The target was cytochrome c from Magnetovibrio, possibly a single domain of the full protein. Its binding site was a helical surface mixing charged and nonpolar side chains, bordered by a loop rich in glycine and methionine. All structures and binding outcomes described here were computed, not measured.

Target sequence: MKKSSLFVCLISALVMHGSWVSTAVAEDDREAIFVSREQRDLVLEDMRNFLVAVQDIVLAMADGDMATVSDVARAMGPGKGRGMGMGMDMPMEFRQMGRGTHVAFVELAQAADMGSEGVIADLGTLMSNCTGCHVTYKFVIKQ

Starting binder, a minibinder of 81 residues: MTQEKKDQAYEFMKAWLRGKFGDEGAQELIDILDAAFEKYGDDLDDVLDALEEEAFDADPDYVRPTLDLWNAVDKFVESIQ

Predicted complex (target, then binder):
Amino acid sequence: MKKSSLFVCLISALVMHGSWVSTAVAEDDREAIFVSREQRDLVLEDMRNFLVAVQDIVLAMADGDMATVSDVARAMGPGKGRGMGMGMDMPMEFRQMGRGTHVAFVELAQAADMGSEGVIADLGTLMSNCTGCHVTYKFVIKQ
Amino acid sequence: MTQEKKDQAYEFMKAWLRGKFGDEGAQELIDILDAAFEKYGDDLDDVLDALEEEAFDADPDYVRPTLDLWNAVDKFVESIQ
Repeated sequence: MKKSSLFVCLISALVMHGSWVSTAVAEDDREAIFVSREQRDLVLEDMRNFLVAVQDIVLAMADGDMATVSDVARAMGPGKGRGMGMGMDMPMEFRQMGRGTHVAFVELAQAADMGSEGVIADLGTLMSNCTGCHVTYKFVIKQ
Repeated sequence: MTQEKKDQAYEFMKAWLRGKFGDEGAQELIDILDAAFEKYGDDLDDVLDALEEEAFDADPDYVRPTLDLWNAVDKFVESIQ
């Protein structure tokens, strides 16, 4: 019924030992893209917009609604996202990937206009741009 | 960039488009490019952004060629540094 003070002492010792353990963070060997905090935030907004577009496309495909697939995908065309296509102070490779993703969305819209056959495979190919970049590159905030 | 290098990039872009589409076939994109240089000629990135957006508005089939042109311009500009 008593002796809960022993549990408190053991918990405190574990916490104190945990405080002294070096926090070894796994090294991220991905290629760095040097960005300002503002540039990163604009890119992350574009990434959220792309993810919402992919979701809406998948749901439209499930309904057989190729007109909605086309409309959603076309809305992601050039001039619709500013973070990934921003000026020369973004790395060239990053800007090229951003433009390529926007073009891939337009090409998906054109495929959807031509019919439903193979459109899900075209979406999979589009999404390989997402995974290819995300496994290759990391952001590093510059001063 | 110097004005000389901007002029070289402009001539490169026109030659590229003519090689891709033929002289008559390239004319719409060259007209868009000329308008972009008139408005944004101080900044090649702004020219290329305007070309990409206006070309897409004119014909969605232009999106792939304008991406290919942008990539070719990047290599060209690097080569004349």

The binder met the target through its third and fourth helices. Its Phe56, Val63 and Leu67 covered a largely nonpolar patch formed by the target's Pro78, Gly100, Val103 and Val106. Around this patch, binder Asp45 paired with target Arg95, Asp49 and Glu52 with Arg99, and Arg64 with Glu107.

The first step swapped binder Glu52 to Phe and Lys75 to His, and the predicted consequence was stronger binding. In helix 3, Phe52 gave up the glutamate's salt bridge to target Arg99 but still lay against that residue and Pro78, and now reached Val103. In helix 4, His75 met target Met92, where the lysine had made no lasting contact. Arg99 also lost binder Asp49 as a partner and gained Asn71 and Asp74, while binder Glu78 settled against Met92. Wider nonpolar coverage may have helped, though neither swap could be credited alone. Both entered the current lead.

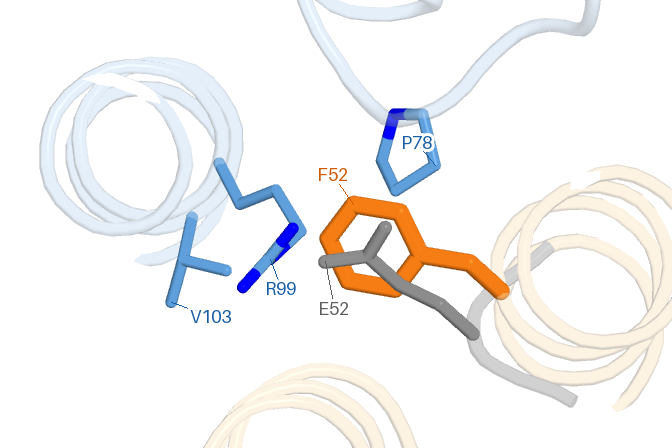
Glu52 to Phe beside target Pro78, Arg99 and Val103, with the old side chain in gray, the new one in orange and target residues in blue. Each close-up shows one of several predicted models, with close polar atoms joined by dashes; the text follows the consensus of the predictions, so the two can differ.

Swapping Asp42 to Glu, in a binder loop, left the modelled complex about as stable as before. Neither acid made steady contact with the target, so the extra length presumably had nothing to act on. The current lead kept Asp42.

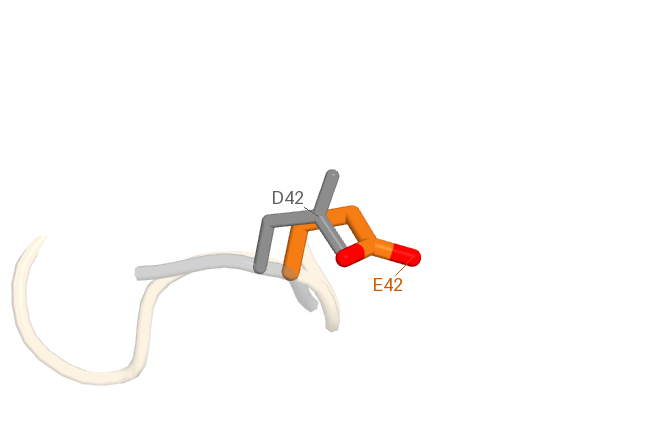
Asp42 to Glu, with no target residue near enough to be drawn.

After Trp70 to Met, in helix 4, the predicted interface was more stable. Both side chains rested on target Arg99. Binder Asn71 lost its hydrogen bond to that arginine, but Phe52 gained contact with target His102, and Asp45 with Gly87. A slimmer, flexible, still nonpolar side chain may have let the surfaces fit more closely. Met70 was carried forward.

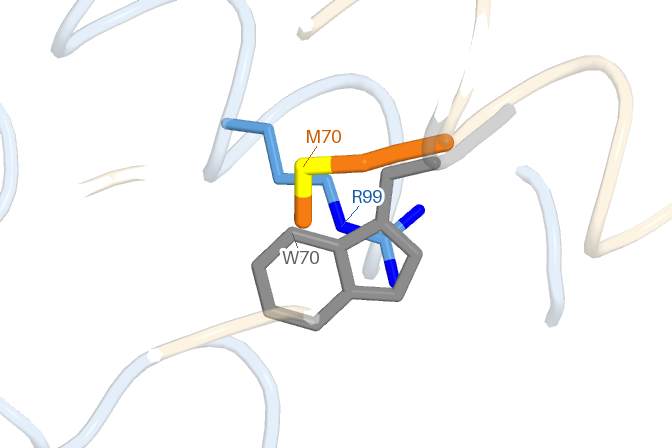
Trp70 to Met next to target Arg99.

For Val63 to Asp, the model gave severely impaired binding. From helix 4, the valine had touched target Pro78, Val103 and Val106. The aspartate kept only Val103 and brought its negative charge close to target Glu107, while binder Phe52 and Phe56 also lost contacts. Repulsion and the cost of burying a charge in a nonpolar patch were the likely causes. Val63 stayed.

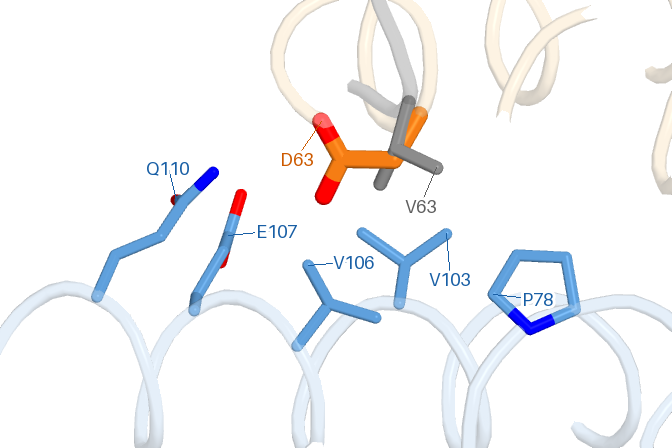
Val63 to Asp among target Pro78, Val103, Val106 and Glu107.

His75 to Phe appeared inconsequential for predicted binding. Either ring lay against target Met92, suggesting that this contact did not depend on histidine's polar atoms. The current lead retained His75.

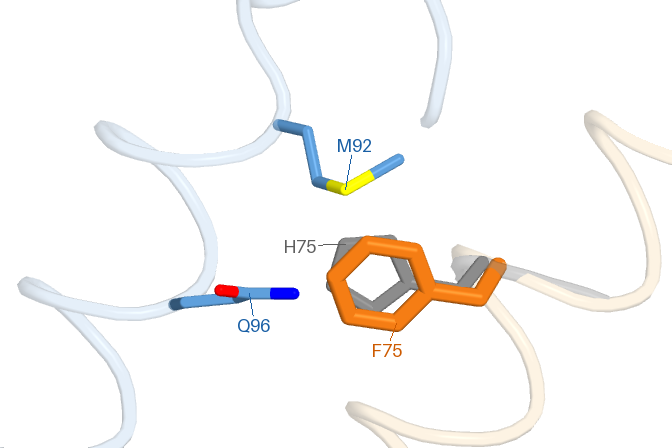
His75 to Phe near target Met92 and Gln96.

Phe56 to Ile together with Leu67 to Glu made a predicted worse binder. In helix 3, Phe56 had spanned target Arg74, Gly77, Pro78 and Val106, of which isoleucine reached only Val106. In helix 4, Glu67 stayed against Arg99 and Val103 but lost the leucine's contact with Gly100. Binder Phe52 also drew away from Arg99 and His102. Either swap could have weakened the nonpolar cover, and neither was kept.

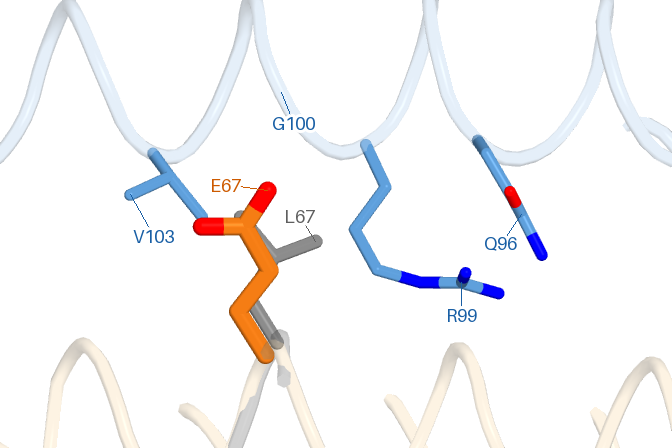
Leu67 to Glu with target Arg99, Gly100 and Val103.

Swapping Arg64 to Met, in helix 4, weakened computed binding. Methionine lay against target Val103 and Glu107 but could not reproduce the arginine's salt bridge to Glu107. New contacts between binder Glu53 and target Lys80 did not make up the difference, so the charge pair seemed worth more here than added packing. Arg64 remained.

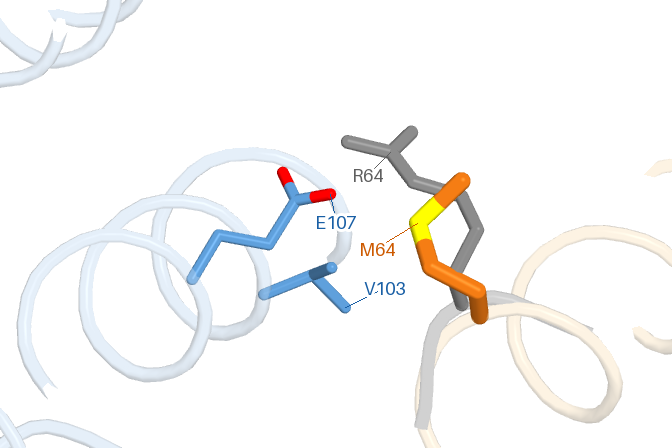
Arg64 to Met beside target Val103 and Glu107.

Met70 to Gln greatly destabilized the modelled complex. Glutamine still touched target Arg99, and binder Asp45 and Asp49 even regained salt bridges to Arg95 and Arg99, so the contacts did not explain the drop. A polar amide may have been costly to bury against the hydrocarbon stem of the arginine. The current lead kept Met70.

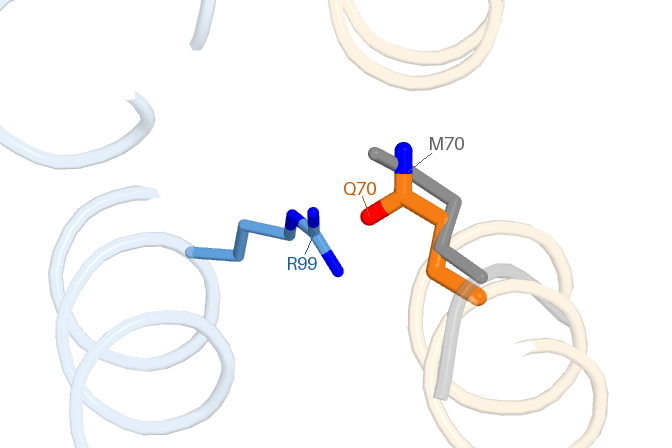
Met70 to Gln next to target Arg99.

With Phe52 to Tyr and Val63 to Pro, the predicted interface was far less stable. Tyr52 held on to target Pro78 and Val103 but lost Arg99 and His102, and Pro63 kept none of the valine's steady contacts. Proline, lacking a backbone NH, might have disturbed helix 4, and the tyrosine hydroxyl might have fitted poorly. The effects could not be separated, and both swaps were dropped.

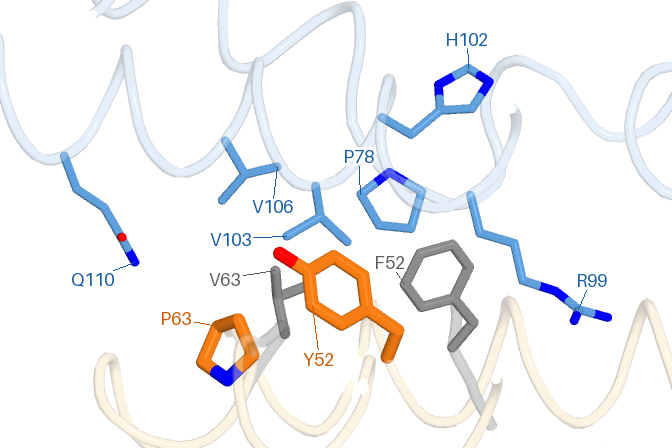
Phe52 to Tyr and Val63 to Pro with target Pro78, Arg99, His102, Val103 and Val106.

The model's verdict on Arg64 to Gly with Gln81 to Asn was heavily impaired binding. Glycine removed the salt bridge to target Glu107, left no contact in its place and may have loosened the helix. Position 81, at the binder's tail, had no steady target contact with either side chain, making the glycine the likelier cause. The current lead was unchanged.

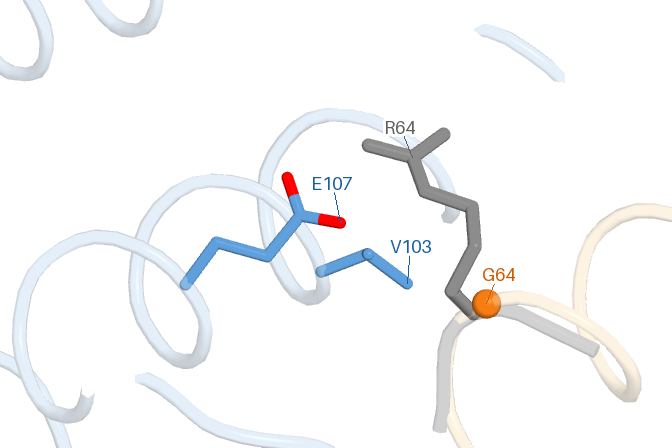
Arg64 to Gly near target Val103 and Glu107.

Pro60 to Tyr with Leu67 to Thr appeared detrimental to predicted binding. Pro60, early in helix 4, had only grazed target Val106 and Gln110, whereas tyrosine touched Gln110 and Arg74 and hydrogen-bonded to the latter. The shorter Thr67, however, lost target Gly100, while binder Phe52 lost Arg99 and Val63 lost Pro78. Gains at the rim apparently failed to offset losses at the centre, and the pair was set aside.

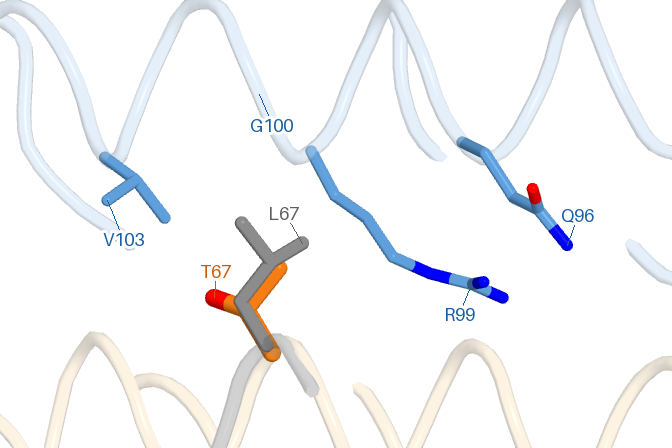
Leu67 to Thr with target Arg99, Gly100 and Val103.

Val63 to Ile with Asp74 to Ser gave a much worse binder in the prediction. Isoleucine kept the valine's partners. In helix 4, Asp74 had touched target Met92 and formed salt bridges with Arg95 and Arg99, but serine only brushed Met92. The binder shifted, its Asp45 and Asp49 took up the arginines, and Asp45 lost its hydrogen bond to the target's Met88 backbone. Losing the acid was a plausible cause, though extra bulk at 63 could have contributed. Neither swap was adopted.

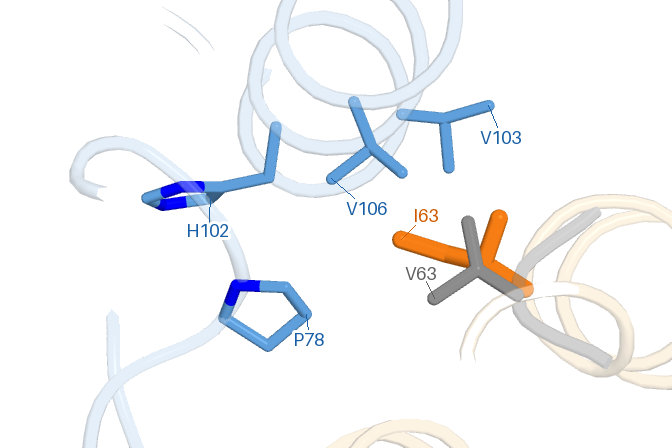
Val63 to Ile among target Pro78, His102, Val103 and Val106.

Swapping Val63 to Leu and Val77 to Asp sharply weakened predicted binding. Leucine still touched target Pro78, Val103 and Val106. Asp77, in helix 4, skimmed target Met88, where the valine had made no steady contact. Binder Asp45 lost its hydrogen bond to the Met88 backbone, while Glu53 gained contacts with target Pro78 and Lys80. These changes did not clearly explain so large a drop, but crowding at 63 or a charge beside the methionine might have mattered. Both valines stayed.

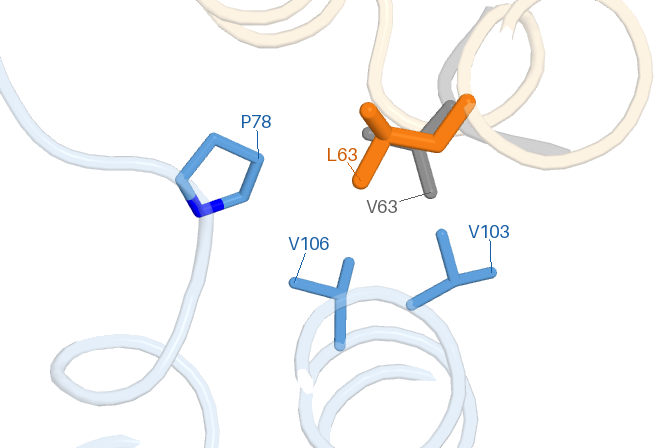
Val63 to Leu against target Pro78, Val103 and Val106.

Phe52 to Met with Pro60 to Arg destabilized the computed complex. Methionine retained target Pro78 but lost Arg99, His102 and Val103, suggesting that it could not replace the ring's broad face. Arg60 touched target Gln110 and paired with Asp113, yet also sat near the like charge of Arg74. Either swap could have been responsible, and the current lead took neither.

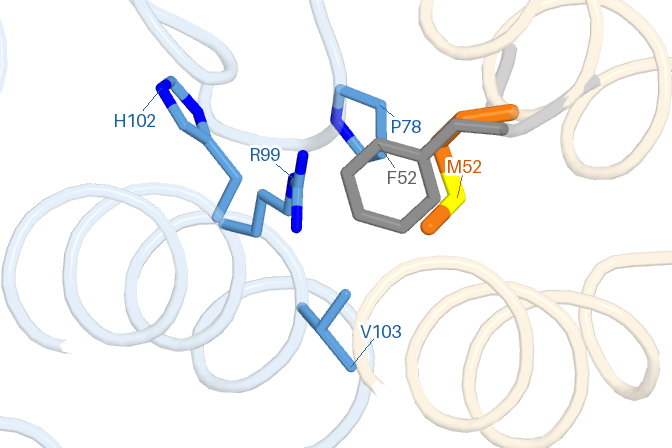
Phe52 to Met with target Pro78, Arg99, His102 and Val103.

After Phe56 to Gly, the modelled interface was less stable. The contacts with target Arg74, Gly77, Pro78 and Val106 all disappeared with the ring. Made alone, this swap supported a real contribution from Phe56, although glycine may also have softened helix 3. Phe56 was retained.

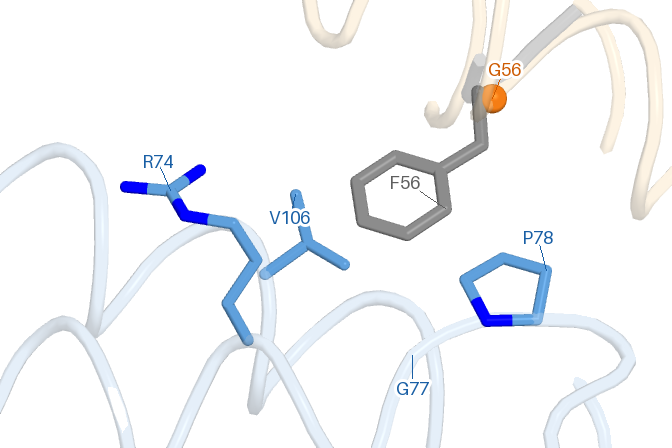
Phe56 to Gly beside target Arg74, Gly77, Pro78 and Val106.

For Arg64 to Asn with Glu78 to Val, the model returned impaired binding. Asparagine reduced the salt bridge with target Glu107 to a hydrogen bond, and the shorter Val78, late in helix 4, scarcely reached target Met92. The result fitted a preference for positive charge at 64, without isolating it. Both swaps were discarded.

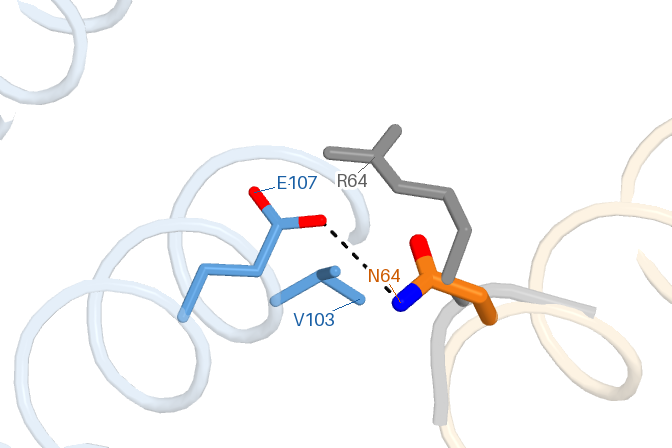
Arg64 to Asn near target Val103 and Glu107.

Glu11 to Ala with Glu53 to Val appeared beneficial to predicted binding. Position 11, in helix 1, had no steady target contact before or after. In helix 3, Val53 kept the glutamate's contact with target Gly79 and added Pro78. A compact nonpolar group probably suited this stretch of loop better than an acid, though an indirect effect of Ala11 could not be excluded. Both swaps joined the current lead.

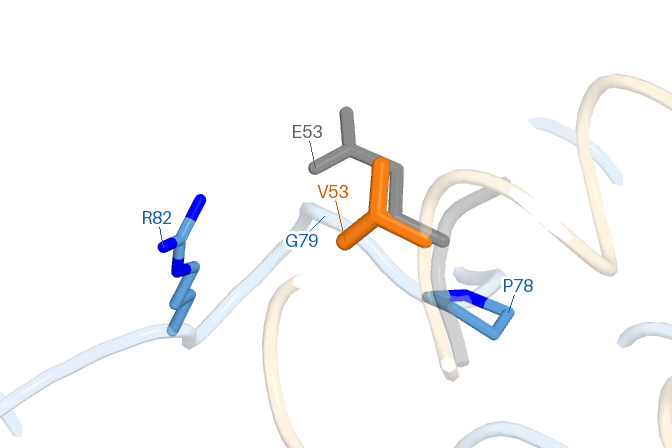
Glu53 to Val beside target Pro78, Gly79 and Arg82.

That design was the best overall, with a confidently modelled interface and far better predicted binding than the start. It carried Glu11 to Ala, Glu52 to Phe, Glu53 to Val, Trp70 to Met and Lys75 to His.

Final binder: MTQEKKDQAYAFMKAWLRGKFGDEGAQELIDILDAAFEKYGDDLDDVLDALFVEAFDADPDYVRPTLDLMNAVDHFVESIQ

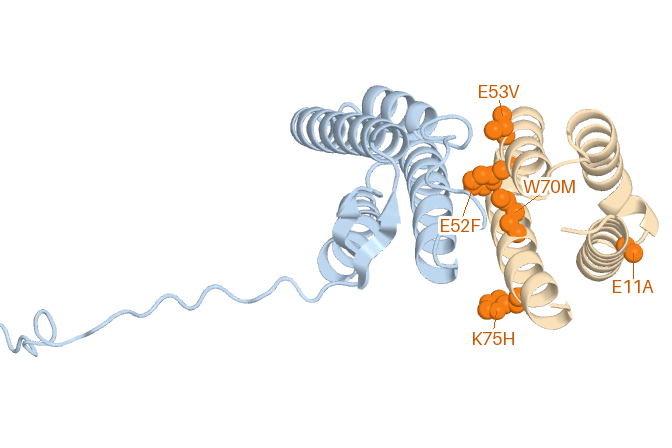
The final complex, with the target in pale blue, the binder in pale orange and side chains that differ from the start as orange spheres.

For this target, the predictions favored close nonpolar coverage of Pro78, Val103, Val106 and their neighbours. On the binder, that meant phenylalanine at 52 and 56, valine at 53 and 63, and leucine at 67, with the evidence for 52, 53 and 67 coming only from paired swaps. Every design that replaced Val63 fared far worse, although only aspartate was tried alone. Against target Arg99, flexible, nonpolar methionine was preferred at binder position 70, and either histidine or phenylalanine served at 75 against target Met92.

Around that centre, the predictions favored binder Arg64 opposite target Glu107 and, less certainly, binder Asp74 opposite Arg95 and Arg99, with Asp45 holding the Met88 backbone. They argued against charge at 63, a polar amide at 70, removing the ring at 56 and giving up the positive charge at 64. New polar contacts at the rim did not rescue designs that had lost central packing.